# An antibody Fv against a MazEF toxin

Our target was the mRNA-degrading endonuclease toxin of a MazEF toxin-antitoxin module from Streptosporangiaceae. The site combined strands and loops with a neighbouring helical face and an acidic tail.

The target sequence: MSPGDVWIVKHPVYGSEQVVLLSGALYNRQARVVFAAPVRTLVDSQGYSVPLSRGGYAAIDSMRMLAREDLIEQAGRLEEMDVTQIKIVLSVIFDLDID

The starting Fv: VH: QVQLQQSGAELVKPGASVKLSCKASGYTFTNFALYWVKQRPGQGLEWIGEIYAGNGKTNFNEKFKSKATLTVDKSSSTAYMQLSSLTSEDSAVYYCTRPNWYQYWGQGTLVTVSA VL: DIQMTQSPASLSVSVGETVTITCRASENIRKFLAWYQQKQGKSPQLLVYAASKLLDGVPSRFSGSGSGTQYSLKINSLQSEDFGSYYCQHHFLGRSTFGGGTKLEIK

Here is the predicted structure of the unmutated complex.
Amino acid sequence: MSPGDVWIVKHPVYGSEQVVLLSGALYNRQARVVFAAPVRTLVDSQGYSVPLSRGGYAAIDSMRMLAREDLIEQAGRLEEMDVTQIKIVLSVIFDLDID
Amino acid sequence: QVQLQQSGAELVKPGASVKLSCKASGYTFTNFALYWVKQRPGQGLEWIGEIYAGNGKTNFNEKFKSKATLTVDKSSSTAYMQLSSLTSEDSAVYYCTRPNWYQYWGQGTLVTVSA
Amino acid sequence: DIQMTQSPASLSVSVGETVTITCRASENIRKFLAWYQQKQGKSPQLLVYAASKLLDGVPSRFSGSGSGTQYSLKINSLQSEDFGSYYCQHHFLGRSTFGGGTKLEIK
């Protein structure tokens, strides 16, 4: 499980949703929870959203923790261009000015 | 294949308005924004603004806020830019372009404002 | 609004030479920067995104670098097809600005 992997996840109220993983592969191997952001089909410039090459956007400032058991199935992976942009947006959100 | 087909060249008089079109194909139109860019002859590129095809939301370069109006027609997958109160400074090639980053560009529409 | 200062405005060079084009942003733009090539009479074409990432199909003689307020595009061993105009661009959160451009001419 790596940043940029797209998953269908459980939601107890809404059934399922699509998310993109944000947390790193090394962290994800041992972690009880992973960090992910919703993937939505409508592009919007509000908030810290990343428009995706496949269409839609990843809502990075709506990220949340997910238990590993809530990951139902992998639905793909974002293009490297989108993953790069997500990482830059995360660095802005967390003020990680590391070159 | 993503394609952006722009309308043909325009010759217009000062003070008039013109409406340029950008017809999209090869992707789900309502899932993307479209951006508009100006280039005067022999000059650089200027960002005009953007429109989100799904909800019609716009953002503009302040310089163009009173000059340009952006709209979409979802049924025809076409974006429009209207330029008002034309002057010689508006004579340029106008491009539409689509994310992610500005990968996909229309061929440009030449607007010539001449008395 | 963020201002992008691109230099040089024009450059006359020979095939096989190495060229560096620079852009300075008025504030830290955190690698939200792209580079474009425009050949005469054609639309711009994306070369580099996120300051240093080459778009697939772009020759490896092109490279982007930089962080903060200072960014560069380098073209090693120029080919005849590399002549044209080059633009940097910042785009983030509904703000976008292009640099003034660099016209690369054959000597």
């Amino acid at each position: 499980m790596s940043p940029g992997d797209v998953w269908i996840v459980k939601h107890p109220v809404y059934g399922s949703e699509q998310v993109v993983l944000l947390s790193g592969a090394l962290y994800n191997r041992q972690a009880r929870v992973v960090f992910a952001a919703p993937v939505r089909t409508l592009v919007d410039s509000q908030g810290y959203s990343v428009p995706l090459s496949r269409g839609g956007y990843a809502a990075i400032d709506s990220m949340r923790m997910l238990a590993r058991e809530d990951l139902i199935e992998q639905a793909g992976r974002l293009e490297e261009m989108d993953v790069t942009q997500i990482k830059i947006v995360l660095s802005v959100i967390f003020d990680l000015d590391i070159d | 294949q993503v394609q952006l087909q722009q309308s043909g060249a325009e010759l217009v008089k000062p003070g008039a308005s013109v409406k340029l079109s950008c017809k999209a194909s090869g992707y789900t139109f309502t899932n993307f924004a479209l951006y508009w860019v100006k280039q005067r002859p022999g000059q650089g590129l200027e960002w005009i603004g953007e429109i989100y095809a799904g909800n019609g939301k716009t953002n503009f370069n302040e310089k163009f806020k009173s000059k340009a109006t952006l709209t979409v027609d979802k049924s025809s997958s076409t974006a429009y830019m209207q330029l008002s109160s034309l002057t010689s400074e508006d004579s340029a090639v106008y491009y539409c372009t689509r994310p992610n980053w500005y990968q996909y560009w229309g061929q440009g529409t030449l607007v010539t404002v001449s008395a | 609004d963020i201002q992008m200062t691109q230099s040089p405005a024009s450059l006359s060079v020979s095939v096989g030479e190495t060229v560096t084009i620079t852009c300075r942003a008025s504030e830290n733009i955190r690698k939200f920067l792209a580079w474009y090539q425009q050949k005469q009479g054609k639309s711009p074409q994306l070369l580099v995104y996120a300051a240093s990432k080459l778009l697939d199909g772009v020759p490896s003689r092109f490279s982007g670098s930089g962080s903060g307020t200072q960014y560069s595009l380098k073209i090693n061993s120029l080919q005849s097809e590399d002549f044209g105009s080059y633009y940097c661009q910042h785009h983030f959160l509904g703000r976008s600005t292009f640099g003034g451009g660099t016209k690369l001419e054959i000597k």

I'll mark binder residues HC or LC, for heavy or light chain, numbered sequentially along each; all others belong to the target. Nothing here was measured: every structure and every effect on binding was computed. Each variant was built on, and compared with, the best design so far, the incumbent.

## The heavy-chain loops

We began with HC Phe32→Tyr, and predicted affinity was lower. Phenylalanine in this CDR-H1 position had rested against Ser53 and Gly55. Tyrosine hydrogen-bonded to the backbone from Leu52 through Gly55, but the backbone bond between HC Asn31 and Gly56 disappeared. Accommodating the hydroxyl may have disturbed the loop's fit.

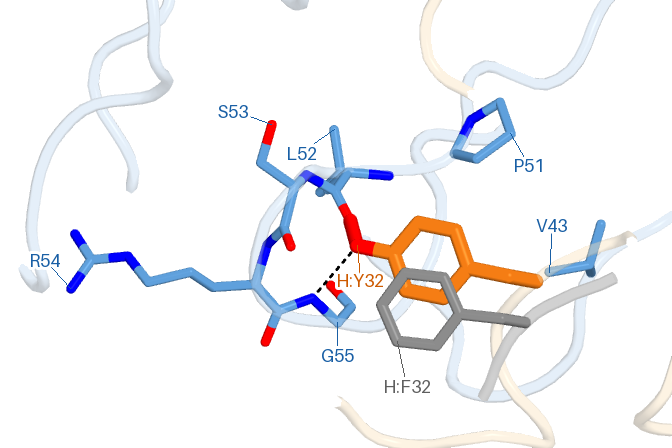
HC Phe32→Tyr beside target Pro51 through Gly55, with the old side chain gray, the new one orange and target residues blue. Throughout, dashed lines are the polar contacts of just the one model drawn; only those that persist from model to model count as bonds in the text.

In CDR-H2, HC Tyr52→Lys with HC Gly54→Arg gave a poorer predicted binder. Lysine traded the ring's contact with Val43 for Tyr57, and arginine lay against Thr41 and Leu42. Neither new charge found a salt bridge, which may explain the result.

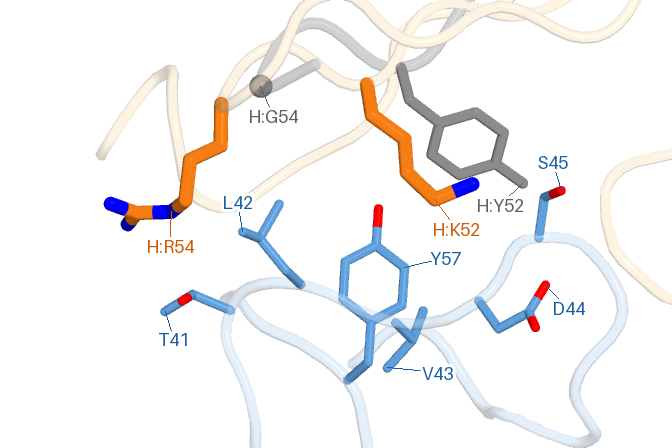
HC Tyr52→Lys and HC Gly54→Arg near target Thr41, Leu42, Val43 and Tyr57.

With HC Tyr52→Gly, predicted affinity was essentially unchanged. Glycine gave up the Val43 contact and made no lasting replacement, so the ring apparently contributed little at this stage.

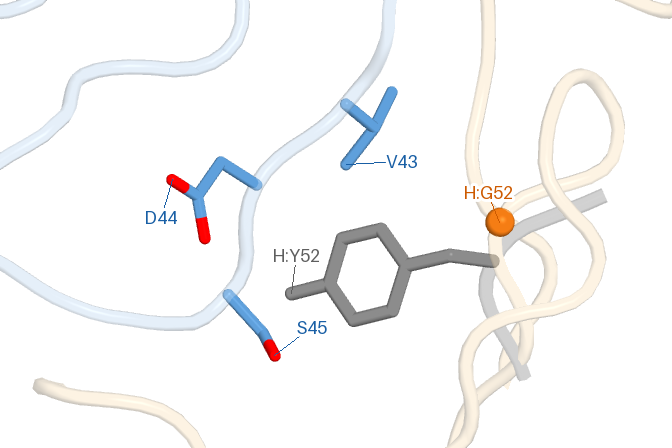
HC Tyr52→Gly near target Val43, Asp44 and Ser45.

HC Asn100→Pro, in CDR-H3, improved the modelled interface and became the incumbent. Asparagine had hydrogen-bonded to Asp82 and the Pro51 backbone. Proline surrendered both bonds, kept the Met81 contact and added Ser53. A compact ring that stiffens the loop may have been worth more than those polar contacts.

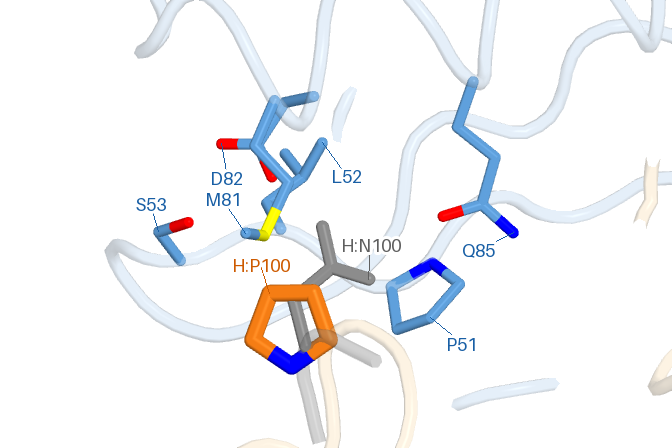
HC Asn100→Pro among target Pro51, Ser53, Met81 and Asp82.

Combining HC Phe32→Tyr with LC Arg30→Thr lowered predicted affinity. Tyrosine again bonded to the target backbone. In CDR-L1, threonine kept only Val92, losing arginine's salt bridge to Asp95, its bond to the Ser91 backbone and its contact with Asp97. Since the tyrosine had already been unfavorable alone, we could not simply blame threonine.

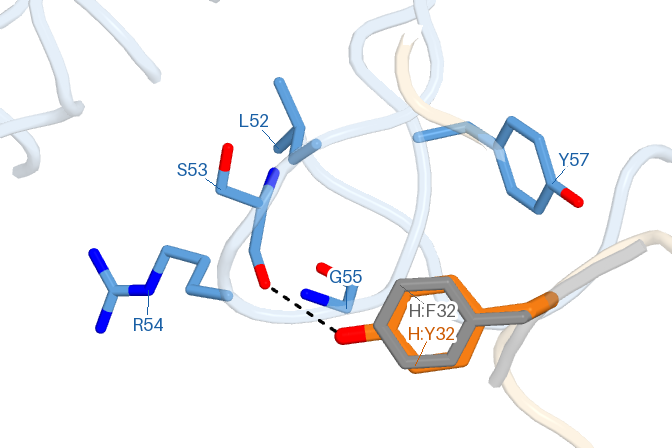
HC Phe32→Tyr beside target Ser53, Arg54 and Gly55.

HC Ala33→Pro with HC Pro100→Lys made a far poorer predicted binder. You might have liked the lysine, which formed a salt bridge to Asp82 and hydrogen bonds to Gln85 and the Pro51 backbone. But proline at HC 33, though touching Pro51 and Tyr57, lost alanine's backbone bond to Tyr57. That loss, or a looser CDR-H3, could have outweighed the gains.

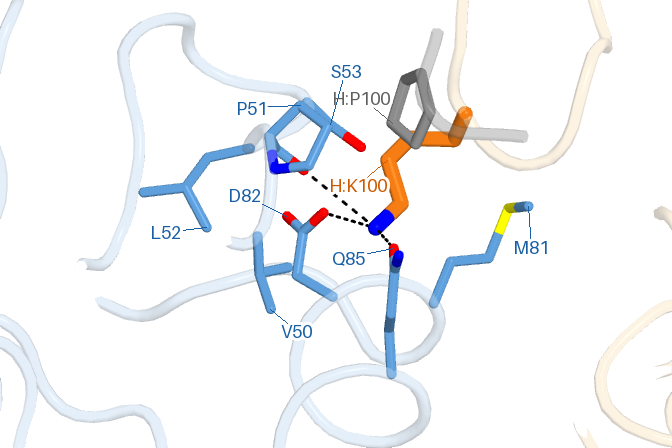
HC Pro100→Lys among target Pro51, Met81, Asp82 and Gln85.

The modelled interface deteriorated with HC Tyr52→Arg. Tyrosine had by now been touching both Val43 and Tyr57. Arginine kept Tyr57 and bonded to the Val43 backbone, while HC Ala33 lost its bond to Tyr57. Given that glycine had been tolerated, arginine's intrusion seemed a likelier cause than the ring's absence.

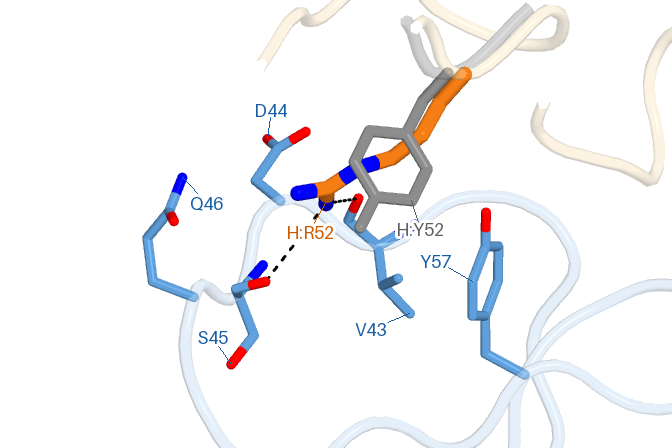
HC Tyr52→Arg near target Val43 and Tyr57.

## The light chain and the helical face

For LC Tyr49→Ser with LC Leu93→His, predicted affinity was far lower. The framework tyrosine had covered Met81 and Thr84, and the CDR-L3 leucine had leaned on Tyr48. The variant could not be placed reliably on the target, so I can only suggest that losing nonpolar surface hurt.

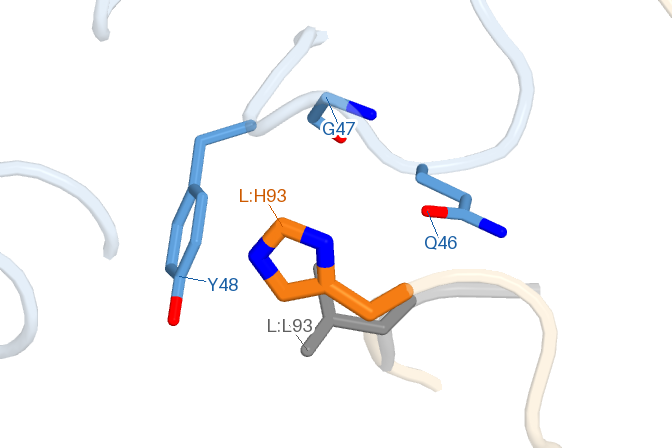
LC Leu93→His near target Gly47 and Tyr48.

LC Asn28→Ser with LC Tyr49→Arg was also a much poorer predicted binder, again without a dependable binding position. The asparagine had merely grazed Asp99. Both variants removed the tyrosine over Met81, which pointed to that ring, although neither tested it alone.

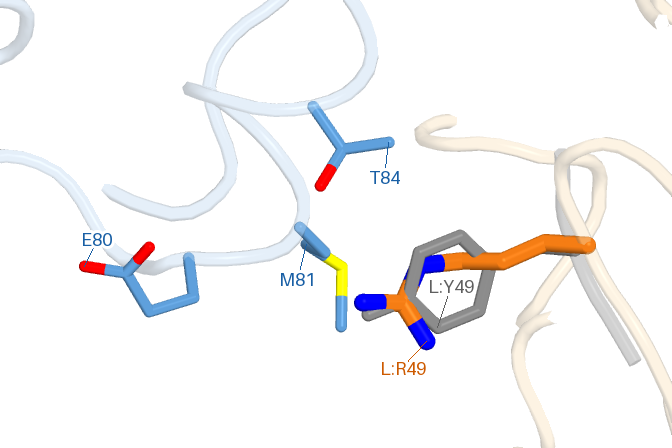
LC Tyr49→Arg near target Glu80, Met81 and Thr84.

LC Leu55→Tyr, in CDR-L2, left the modelled interface about as good as before. The ring turned a glancing contact with Met81 into a fuller one, to no evident benefit, and was not retained.

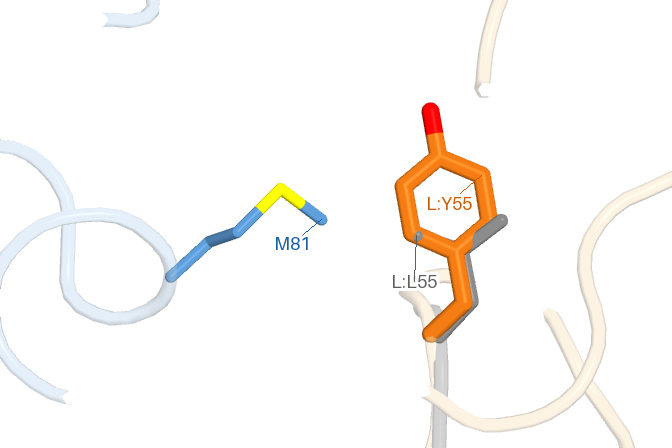
LC Leu55→Tyr beside target Met81.

LC Arg30→Tyr with LC Leu93→Phe gave a better predicted binder, our new incumbent. Tyrosine replaced the Asp95 salt bridge with a hydrogen bond and lay against Ser91, Val92 and Leu96. Phenylalanine extended beyond Tyr48 to Ser49, Val50 and Val89. Elsewhere, HC Trp101 reached Ile88 and LC Lys31 paired with Asp99. Broad rings plausibly suited this largely nonpolar surface, though their contributions were not separated.

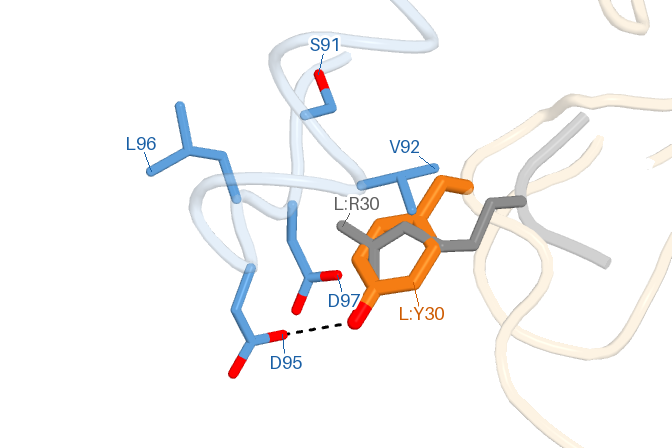
LC Arg30→Tyr against target Ser91, Val92, Asp95 and Leu96.

## Around the rim, on both chains

The modelled interface deteriorated sharply with HC Lys57→His and LC Leu55→Trp. Both residues had been peripheral; now histidine bonded to Ser45 and tryptophan pressed on Met81. Meanwhile, HC Asn31 switched its backbone bond from Gly56 to Tyr57, and HC Pro100 left Ser53. Either mutation might have shifted the heavy chain's seating.

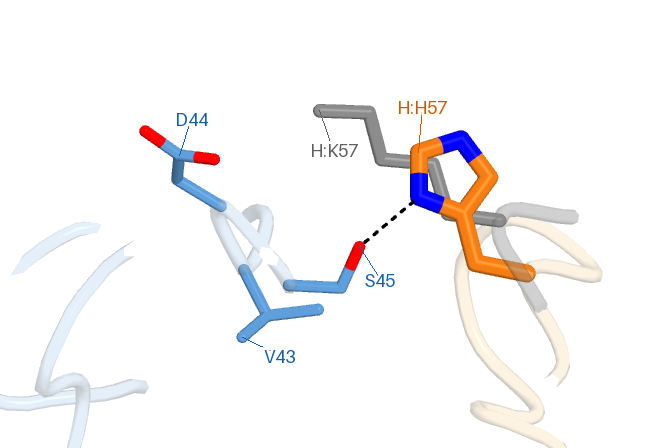
HC Lys57→His near target Val43, Asp44 and Ser45.

HC Asn31→Ser made no appreciable difference to predicted affinity, so asparagine stayed. Serine preserved the Gly55 contact and the bond to Gly56, as you would expect for a bond between two backbones.

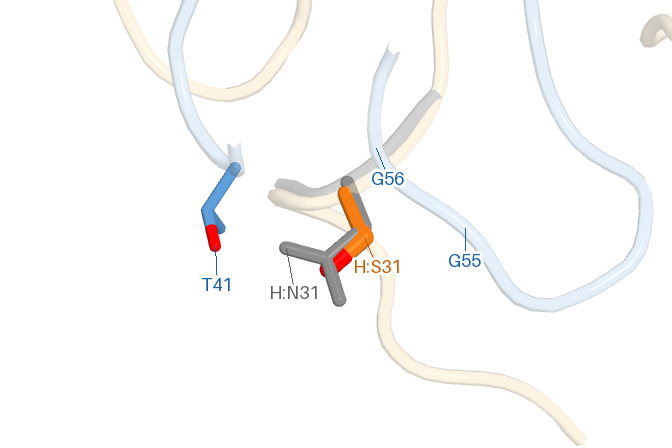
HC Asn31→Ser beside target Gly55 and Gly56.

Predicted affinity fell steeply with HC Tyr52→Val and LC Lys31→Asn. Valine only brushed the surface where tyrosine had met Val43, Ser45 and Tyr57. Asparagine lost lysine's salt bridge to Asp99 and its bond to the Ile98 backbone. The earlier tolerance of glycine at HC 52 cast suspicion on the lysine's loss, but that test had used a different background.

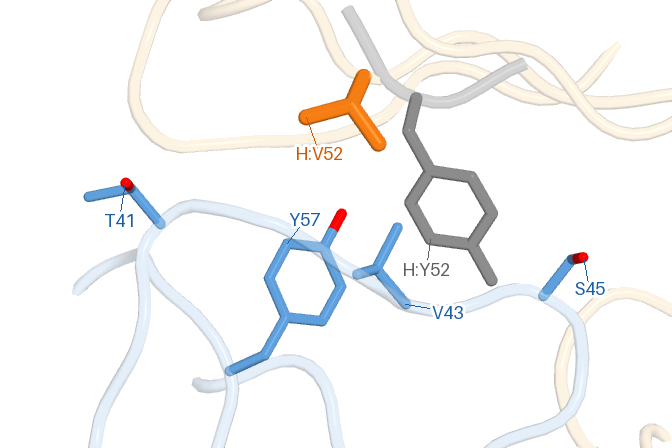
HC Tyr52→Val near target Val43, Ser45 and Tyr57.

With LC Phe32→Trp and LC Lys53→Glu, predicted affinity was higher, and the variant became the incumbent. Tryptophan held Ile88 and Val89 and exchanged Gln85 for Val92. Glutamate lost lysine's salt bridge to Glu80 and most of its contact with Thr84. The larger ring on a hydrophobic patch was the more obvious explanation, but was never tested alone.

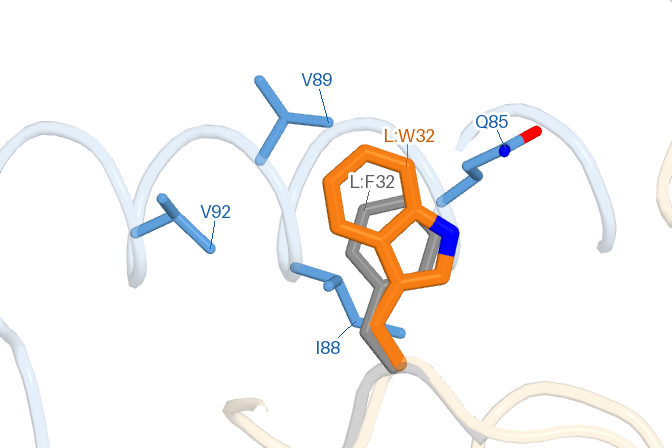
LC Phe32→Trp against target Gln85, Ile88, Val89 and Val92.

## The interface as a whole

That variant was the best overall, a far better predicted binder than the start, with a confidently modelled interface. It carried HC Asn100→Pro together with LC Arg30→Tyr, Phe32→Trp, Lys53→Glu and Leu93→Phe.

Its sequence: VH: QVQLQQSGAELVKPGASVKLSCKASGYTFTNFALYWVKQRPGQGLEWIGEIYAGNGKTNFNEKFKSKATLTVDKSSSTAYMQLSSLTSEDSAVYYCTRPPWYQYWGQGTLVTVSA VL: DIQMTQSPASLSVSVGETVTITCRASENIYKWLAWYQQKQGKSPQLLVYAASELLDGVPSRFSGSGSGTQYSLKINSLQSEDFGSYYCQHHFFGRSTFGGGTKLEIK

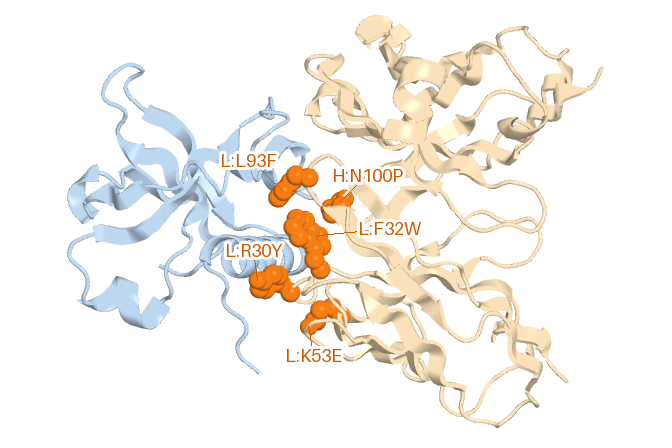
The whole final complex, target pale blue and binder pale orange, with side chains that differ from the start as orange spheres.

So what did this target want? The predictions favored aromatic cover for its nonpolar surface: LC Tyr30 and Trp32 over the patch from Ile88 to Leu96, LC Phe92 and Phe93 around Tyr48, and LC Tyr49 and HC Trp101 on Met81. They also favored compact proline at HC 100, phenylalanine at HC 32, and intact backbone bonds from HC 31 and 33 to Gly56 and Tyr57.

They disfavored tyrosine at HC 32, positive charge at HC 52, and variants that replaced LC Tyr49 or unseated CDR-H1. Extra hydrogen bonds and salt bridges were no guarantee: every predicted gain gave up a polar contact while extending nonpolar packing.